The target was a winged helix-turn-helix transcriptional regulator from Caldivirga.

Target sequence: MSILRAVIENNGLTLYRLSRITGLAFSTVFKKTRKLSSRGIIVISKNGKCNSYSATVLGLIICLAKSCLDKEYVAFKLLKVMSASGVGDINELIKVLKAAASLATIRDV

Starting antibody Fv: VH: QVQLVQSGAEVKKPGASVKVSCKAFGYNFRYSAIHWVRQAPGQGLEWVGWIGPDPDFIRYAQKFQGRVTMTRDTSISTAYMELSRLRSDDTAVYYCARFPFLLDNDENSWGQGTMVTVSS VL: DIQMTQSPSSVSASVGDRVTIACQASQYVNKYLNWYQQRPGKAPQLLIYAASKLRSGVPSRFSGSGSGTDFTLTINSLQPEDFATYYCQQYYSFRYTFGGGTKLEIK

Predicted structure:
């Protein structure tokens, strides 16, 4: 949860930055980010020798369901991602927010 | 308690640019969008655009595409609107504001307004 | 951009009257519609959000209704302080738009 929050709040974090923000050891952050990526919660991109980290739509939905960040802020992040894929109206965003509220009863994320 | 404080009035010649600032107080600036609205003397409200909490989420009204640039500096809780190639019909009061985004949110705050006068 | 058409453009009414202002969207906007009040020389203030929800602190004589394209602001029992210009605003599209405004004059 702390890793997901840090990734959402900070665009294009490196492993080093993510370790500093979360206070977790490099090896712990590396292992957890790979697990989150395999679940489709974050995307790991390679830029030269360094990895960078970003949240997916699923990662944003999980954050909403778990109240990991300010609701409006995460909704804006969802809007940005959805607009980039051609979905541009607020009604679609509200459908996603309602789905996230239904997922709030799911504990294994 | 939420307060938006704008820069002072500007007098400009046609063809110039103006940059208006909006400093935010009393909320977490990082998490909210800032909108810009103008009102010409004796006229209605006209939405100019908004800049989201993420620095790359920006939308402009079609009328202002290519002439307006919105930026923000989270470190000083300040948003900016720059309007270029000014014309006399750009004379207006320019407001920064916070508007509702979700259906369960009644957030609304306005700056005091910045008069921009464009005269030859 | 979605166009918002307000009617009437102005109205004169007496204290105690019931006043109704209409707003029509050029496209479907669900319930993503706000109403603002602007008194002379002041910045506008939000009255109603989500088409029908009163903002905290707004008197109950104000009400909003509608969904889709047709919306109404109603002021029951008009008061002297209600002399102002009223604007609707859609926020369904991510390019917000205002109506042209309705000036309410008290006789």
């Amino acid at each position: 949860m702390s890793i997901l929050r840090a990734v959402i709040e900070n665009n294009g974090l490196t492993l080093y930055r993510l370790s500093r923000i979360t206070g977790l050891a490099f090896s712990t952050v590396f292992k957890k980010t790979r697990k989150l990526s395999s679940r489709g919660i974050i995307v790991i991109s390679k830029n030269g020798k360094c990895n960078s980290y970003s949240a997916t739509v699923l990662g944003l939905i999980i954050c909403l369901a778990k109240s990991c960040l300010d609701k409006e802020y995460v909704a804006f992040k969802l809007l940005k991602v959805m607009s980039a894929s051609g979905v541009g109206d607020i009604n679609e965003l509200i459908k996603v927010l309602k789905a996230a509220a239904s997922l709030a009863t799911i504990r294994d994320v | 308690q939420v307060q938006l404080v704008q820069s002072g009035a500007e007098v400009k010649k046609p063809g110039a640019s103006v940059k208006v600032s909006c400093k935010a107080f009393g909320y977490n600036f990082r998490y909210s969008a800032i909108h810009w609205v103008r009102q010409a003397p004796g006229q209605g409200l006209e939405w100019v655009g908004w800049i989201g909490p993420d620095p790359d989420f920006i939308r402009y009204a079609q009328k202002f595409q290519g002439r307006v640039t919105m930026t923000r500096d989270t470190s000083i809780s300040t948003a900016y609107m720059e309007l270029s190639r000014l014309r006399s019909d750009d004379t207006a009061v320019y407001y920064c504001a916070r508007f509702p985004f979700l259906l369960d949110n009644d957030e609304n705050s306005w700056g005091q307004g910045t008069m921009v006068t464009v005269s030859s | 951009d979605i166009q918002m058409t307000q009617s009437p453009s102005s109205v004169s009414a007496s204290v105690g009257d019931r006043v109704t202002i209409a707003c029509q969207a050029s496209q479907y906007v669900n319930k993503y519609l706000n109403w603002y009040q602007q008194r002379p020389g002041k910045a506008p203030q939000l009255l109603i959000y989500a088409a029908s929800k009163l903002r905290s602190g707004v008197p109950s004589r104000f009400s909003g209704s509608g969904s889709g394209t047709d919306f109404t602001l109603t002021i029951n029992s008009l008061q002297p302080e209600d002399f102002a210009t009223y604007y609707c605003q859609q926020y369904y599209s991510f390019r917000y738009t205002f109506g042209g405004g309705t000036k309410l004059e008290i006789k």

All structures and effects on binding are computed predictions, presumably reasonable guesses but not measurements.

## Mutant 1

The H:Tyr31Lys mutant was predicted to associate less readily than the starting design, which remained the reference. (H: and L: mark the binder's heavy and light chains, each numbered sequentially; target residues have no prefix.) In CDR-H1, the tyrosine had hydrogen-bonded to Glu9 and rested against Asp70 and Tyr73. The mutant could not be placed reliably. Although lysine complements acidic neighbours, it probably could not replace the ring's packing.

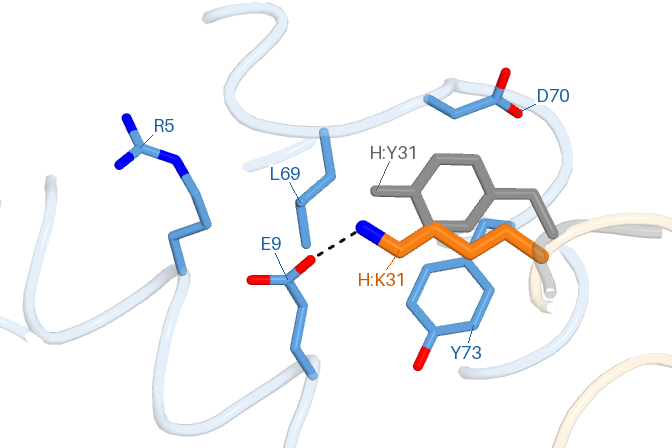
H:Tyr31Lys near Glu9, Asp70 and Tyr73, with the old side chain gray, the new one orange and target residues blue. Each close-up shows one of several predicted models, with close polar atoms joined by dashes; only those that persist from model to model count as bonds in the text.

## Mutant 2

With H:Tyr31Ser + H:Pro53Ala + H:Phe101Val + H:Asn105Leu in place, the binder was predicted to fall far short of the reference. The first three positions, one in each heavy-chain CDR, had covered a patch including Tyr73, Phe76 and Leu79, while H:Asn105 only grazed Glu72. No dependable pose emerged. Shrinking three packing residues plausibly removed too much contact surface, though the individual effects were not separated.

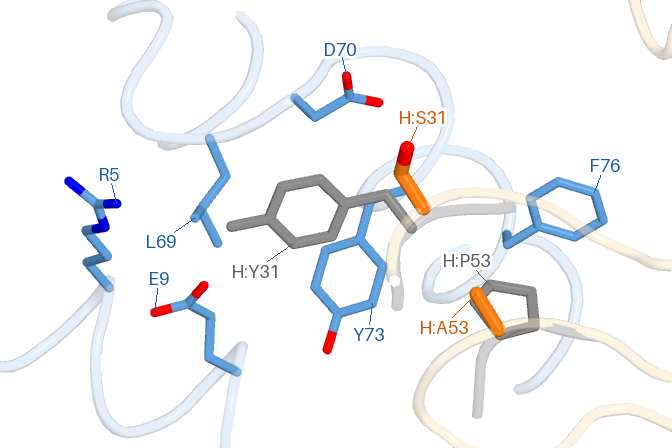
H:Tyr31Ser + H:Pro53Ala, laid onto the reference pose beside Glu9, Tyr73 and Phe76.

## Mutant 3

H:Phe57Asn made predicted binding stronger, and this mutant became the reference. The CDR-H2 phenylalanine had leaned on Leu79, whereas asparagine hydrogen-bonded to the backbone of Phe76. In this setting, the amide's bond may have outweighed both the lost ring contact and the loss of packing between L:Tyr92 and Ile90.

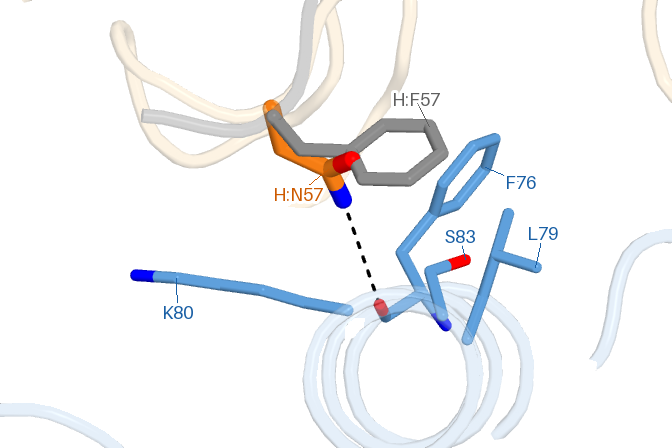
H:Phe57Asn with Phe76, Leu79, Lys80 and Ser83.

## Mutant 4

The computed effect of H:Phe101Val on binding, judged against the reference, was a large reduction. In the starting complex, this CDR-H3 ring had lain against Glu72, Ala75, Phe76, Leu79 and Leu93. With valine, the binding mode was uncertain. Its short, beta-branched side chain probably could not reach across this mostly hydrophobic surface.

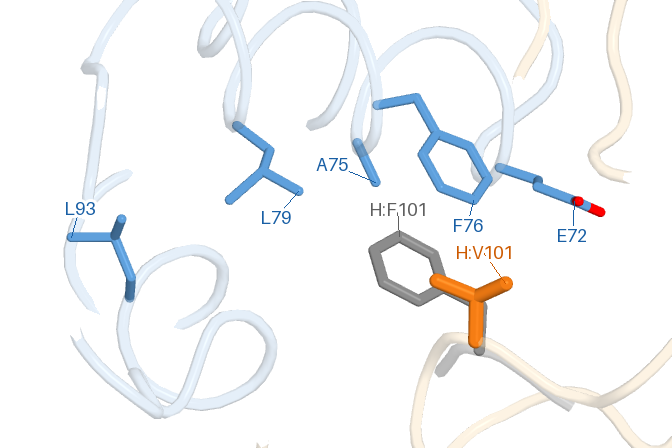
H:Phe101Val among Glu72, Ala75, Phe76, Leu79 and Leu93.

## Mutant 5

The H:Ala33Ile mutant was modelled as associating far less readily than the reference. The CDR-H1 alanine had sat directly against Phe76, and the mutant yielded no trustworthy complex. Isoleucine offers more hydrophobic surface, but there may have been room for little more than a methyl group.

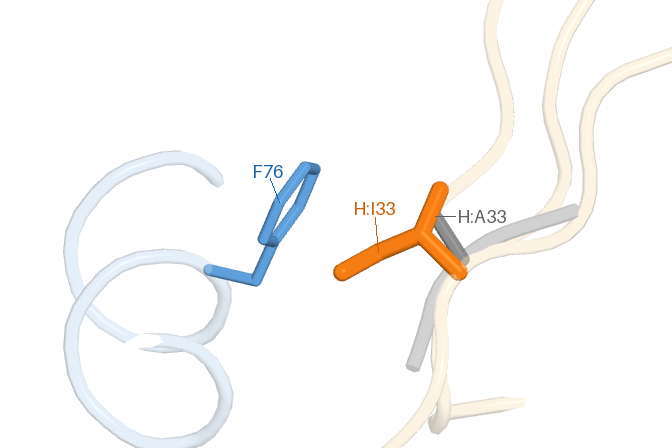
H:Ala33Ile beside Phe76.

## Mutant 6

With L:Phe94Leu in place, the binder was predicted to outperform the reference, and the replacement was carried forward alongside H:Phe57Asn. The CDR-L3 phenylalanine had touched Leu79, Gly88, Asp89 and Ile90; leucine kept Leu79 and added Met82. Elsewhere, H:Arg30 gained a hydrogen bond to Asn10, H:Asn57 settled against Phe76 and H:Leu102 against Glu72, while L:Tyr32 left Ile94. A smaller hydrophobic residue perhaps let the heavy chain seat more closely.

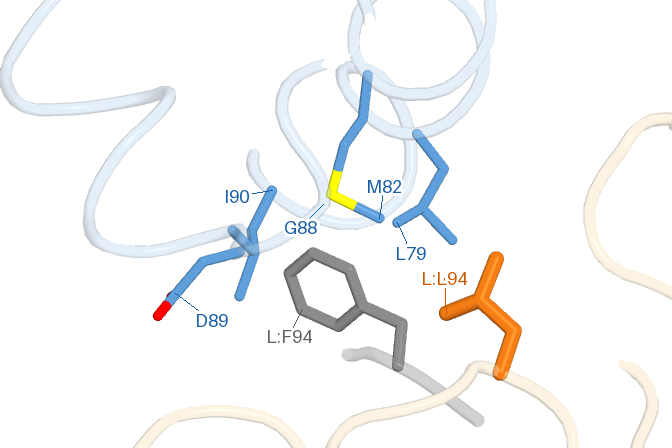
L:Phe94Leu with Leu79, Met82, Asp89 and Ile90.

## Mutant 7

H:Phe101Tyr + H:Leu103Val + L:Asn30Glu + L:Tyr92Leu made predicted binding much weaker. In the reference, H:Phe101 covered the helix around Phe76, H:Leu103 touched Asn91, L:Asn30 hydrogen-bonded to Asp89, and L:Tyr92 lay against that same aspartate. The new contacts could not be assigned with confidence. Repulsion between glutamate and Asp89, or a hydroxyl forced into a nonpolar site, could have contributed.

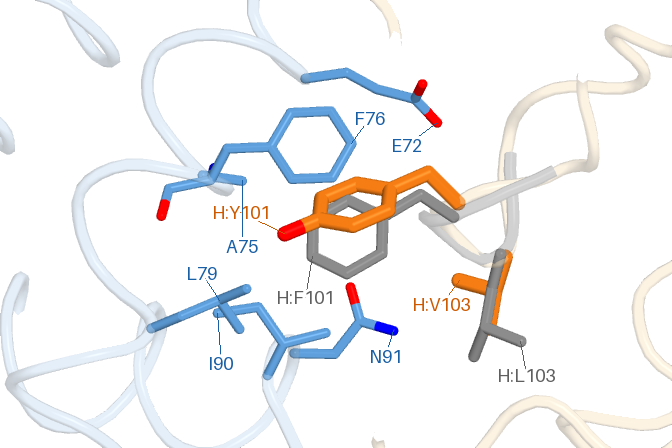
H:Phe101Tyr + H:Leu103Val, laid onto the reference pose near Phe76, Leu79 and Asn91.

## Mutant 8

The predicted effect of L:Tyr92His was a large reduction in binding relative to the reference. The CDR-L3 tyrosine had packed against Asp89, which histidine hardly reached. The hydrogen bonds from H:Arg30 to Asn10 and from H:Asn105 to Glu72 disappeared, and H:Glu107 came close to the like-charged Glu72. The larger ring may therefore have helped to hold the whole Fv in a favorable orientation.

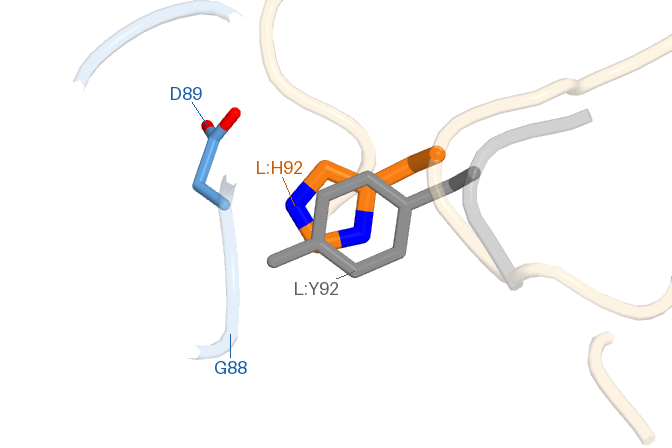
L:Tyr92His beside Gly88 and Asp89.

## Mutant 9

The H:Ile58Arg mutant was predicted to associate much less readily than the reference. Neither side chain at this CDR-H2 position made a persistent target contact, so direct contacts did not explain the result. Among other changes, H:Arg30 traded its bond to Asn10 for a salt bridge with Glu9, while H:Tyr31 and H:Asn57 lost their packing against Glu9 and Phe76, respectively. An indirect effect on loop positioning was possible.

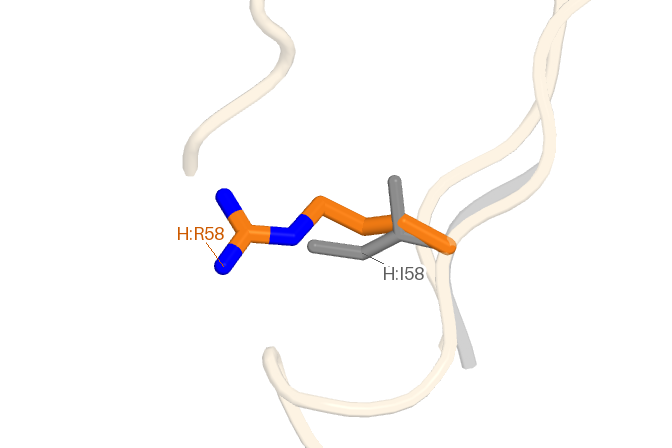
H:Ile58Arg, with the reference binder laid onto the new pose and no target residue near enough to draw.

## Mutant 10

With H:Arg30Ala + H:Leu102Phe + H:Leu103Tyr + L:Leu94Lys in place, the binder was expected to underperform the reference by a wide margin. H:Arg30 had bonded to Asn10 and the Glu9 backbone, the CDR-H3 leucines had met residues including Ala75, Ile90 and Asn91, and L:Leu94 had touched Leu79 and Met82. The mutant's pose was unresolved. Lost hydrogen bonds, crowding by larger rings and a charge on a hydrophobic patch were all plausible causes.

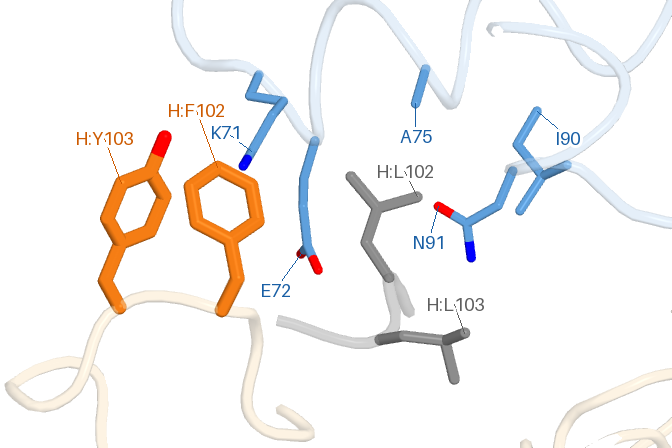
H:Leu102Phe + H:Leu103Tyr, laid onto the reference pose near Lys71, Ala75, Ile90 and Asn91.

## Mutant 11

H:Phe101Leu + H:Leu102Thr + H:Asp104Glu + L:Asn30Asp made modelled binding far weaker than that of the reference. H:Phe101 and H:Leu102 had packed around Ala75, H:Asp104 had formed a salt bridge with Lys71, and L:Asn30 had bonded to Asp89. No reliable arrangement was found. Threonine may have offered too little nonpolar surface, and the new aspartate may have repelled Asp89, but neither was tested alone.

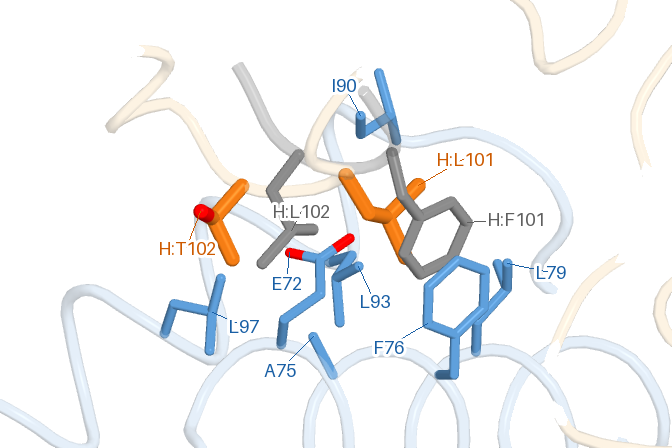
H:Phe101Leu + H:Leu102Thr with Glu72, Ala75, Phe76 and Ile90.

## Mutant 12

The computed effect of H:Asn57Phe + H:Phe101Leu + L:Tyr32Arg + L:Leu94Val on binding was an improvement, and this mutant became the reference. The pose shifted. The restored H:Phe57 gave up the asparagine's backbone bond but covered Phe76, Leu79 and Lys80. H:Leu101 lost Leu79 while keeping Ala75, Phe76 and the hydrogen bond from its own backbone to Glu72.

In CDR-L1, L:Tyr32 had bonded to Asp89 and Asn91; arginine instead lay along Ile90 and Ile94 and bonded to the Val109 backbone. L:Val94 kept Leu79 and exchanged Met82 for Ile90, and H:Asp54 gained a salt bridge with Lys80. The new pose may have suited a ring at H:57 better than the starting pose had, but no single replacement could be credited.

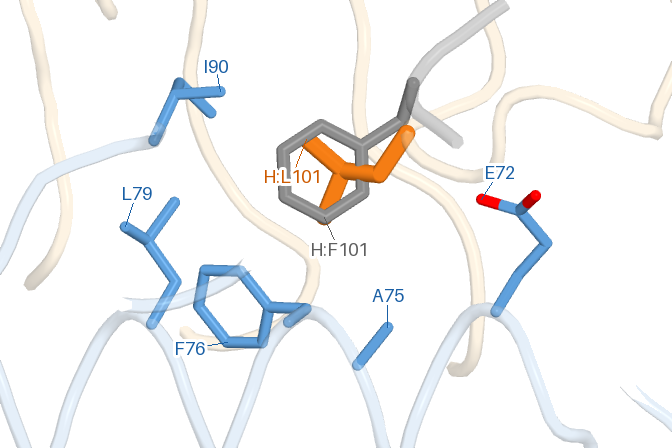
H:Phe101Leu near Glu72, Ala75, Phe76 and Leu79, with the previous binder laid onto the new pose.

## Mutant 13

The H:Leu102Trp + H:Leu103Ile + H:Asp104Leu + L:Asn30Thr mutant was predicted to associate far less readily than the reference. The three CDR-H3 residues had held the target's terminal loop, Ile106 to Val109. In a shifted pose, their successors lay against residues such as Phe76, Ile94 and Leu97, and H:Leu101 lost its bond to Glu72. L:30 made only glancing contact before and after. The new hydrophobic packing apparently did not repay these losses.

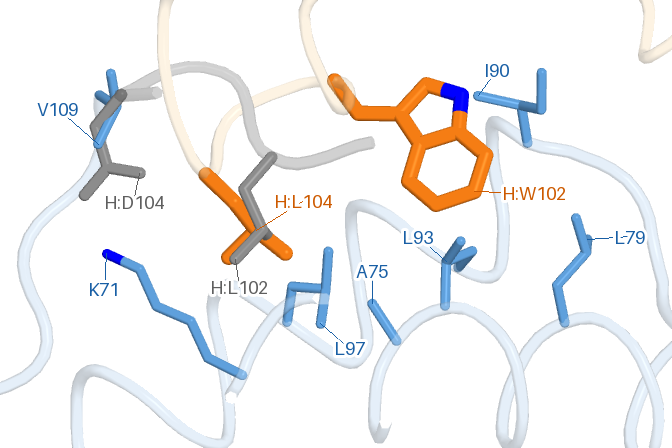
H:Leu102Trp + H:Asp104Leu with Lys71, Ala75, Leu93, Leu97 and Val109.

## Mutant 14

With H:Leu101Val in place, the binder was predicted to perform far below the reference. Valine touched Glu72 and Phe76 but lost the leucine's Ala75 contact and backbone hydrogen bond. Its neighbours H:Leu102 and H:Leu103 also slipped off Ile106 and Asp108. As in mutant 4, valine seemed too short, or branched too near the backbone, to anchor CDR-H3.

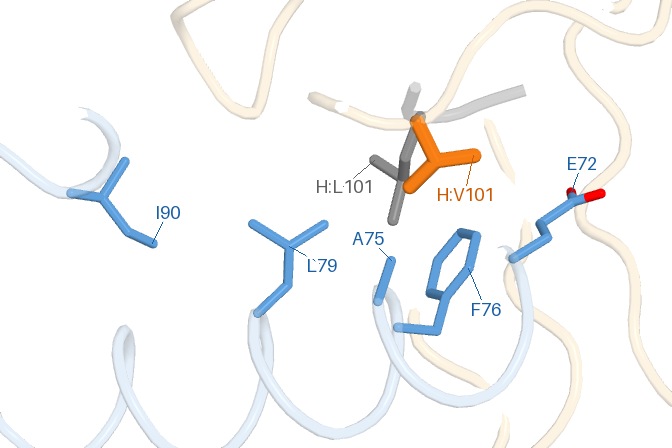
H:Leu101Val with Glu72, Ala75 and Phe76.

## Mutant 15

H:Asp56Glu + H:Leu101Arg + H:Asn105Asp + L:Tyr92Phe made predicted binding much weaker. In the reference, H:Asp56 paired with Lys80, H:Leu101 rested on Ala75 and Phe76, and H:Asn105 and L:Tyr92 hydrogen-bonded to Glu72 and Asn91, respectively. The mutant had no convincing pose. Possible causes included a charge at the hydrophobic anchor, an acid facing Glu72 and the missing tyrosine hydroxyl.

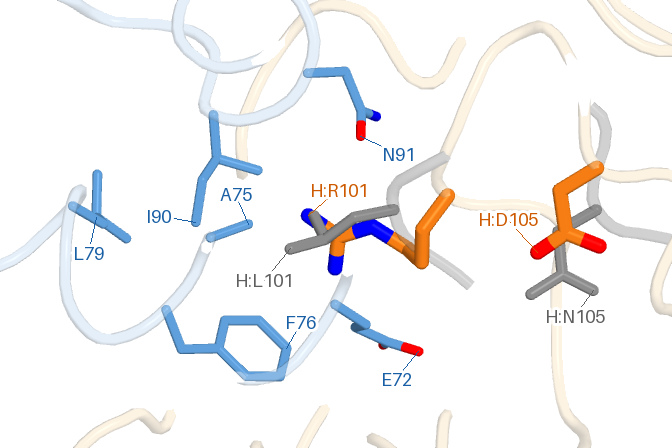
H:Leu101Arg + H:Asn105Asp with Glu72, Ala75, Phe76 and Asn91.

## Final design

Mutant 12 ranked best overall, with predicted binding far better than at the start and a confidently modelled interface. Because H:57 had returned to phenylalanine, its net replacements were H:Phe101Leu + L:Tyr32Arg + L:Phe94Val.

Final sequence: VH: QVQLVQSGAEVKKPGASVKVSCKAFGYNFRYSAIHWVRQAPGQGLEWVGWIGPDPDFIRYAQKFQGRVTMTRDTSISTAYMELSRLRSDDTAVYYCARFPLLLDNDENSWGQGTMVTVSS VL: DIQMTQSPSSVSASVGDRVTIACQASQYVNKRLNWYQQRPGKAPQLLIYAASKLRSGVPSRFSGSGSGTDFTLTINSLQPEDFATYYCQQYYSVRYTFGGGTKLEIK

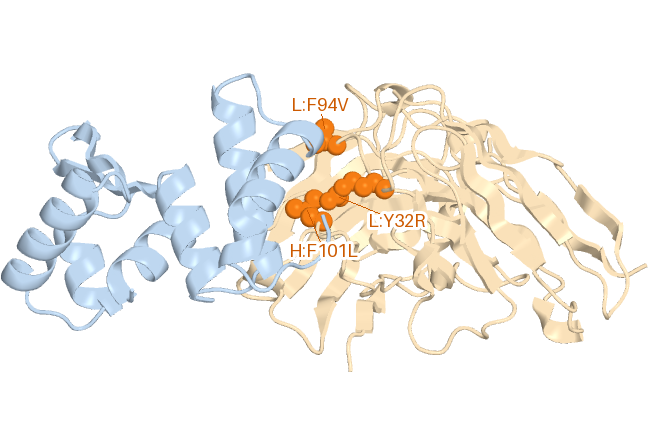
The final complex, with the target pale blue, the binder pale orange and side chains that differ from the start as orange spheres.

## What the predictions favored

The predictions favored a fitted hydrophobic cover over Tyr73, Ala75, Phe76 and Leu79, supplied by H:Tyr31, H:Trp50, H:Pro53, H:Phe57, H:Leu101 and H:Leu102. Leucine or phenylalanine served at H:101, a small residue at H:33 and a compact aliphatic one at L:94. Either asparagine or phenylalanine could serve at H:57, depending on context.

Around this core, the favored polar groups complemented the target: H:Asp54 and H:Asp56 faced the basic patch of Lys77 and Lys80, H:Arg30 and H:Tyr31 bonded to Glu9, and H:Asn105 and the CDR-H3 backbone bonded to Glu72. L:Tyr92 engaged Asn91, while CDR-H3 and L:Arg32 held the terminal loop.

Single replacements argued against valine at H:101, isoleucine at H:33, lysine at H:31, histidine at L:92 and arginine at H:58, even though that position made no steady target contact. Acids at L:30, positive charges at H:101 or L:94, and large rings at H:102 appeared only in unfavorable combinations, so the case for avoiding them was more tentative.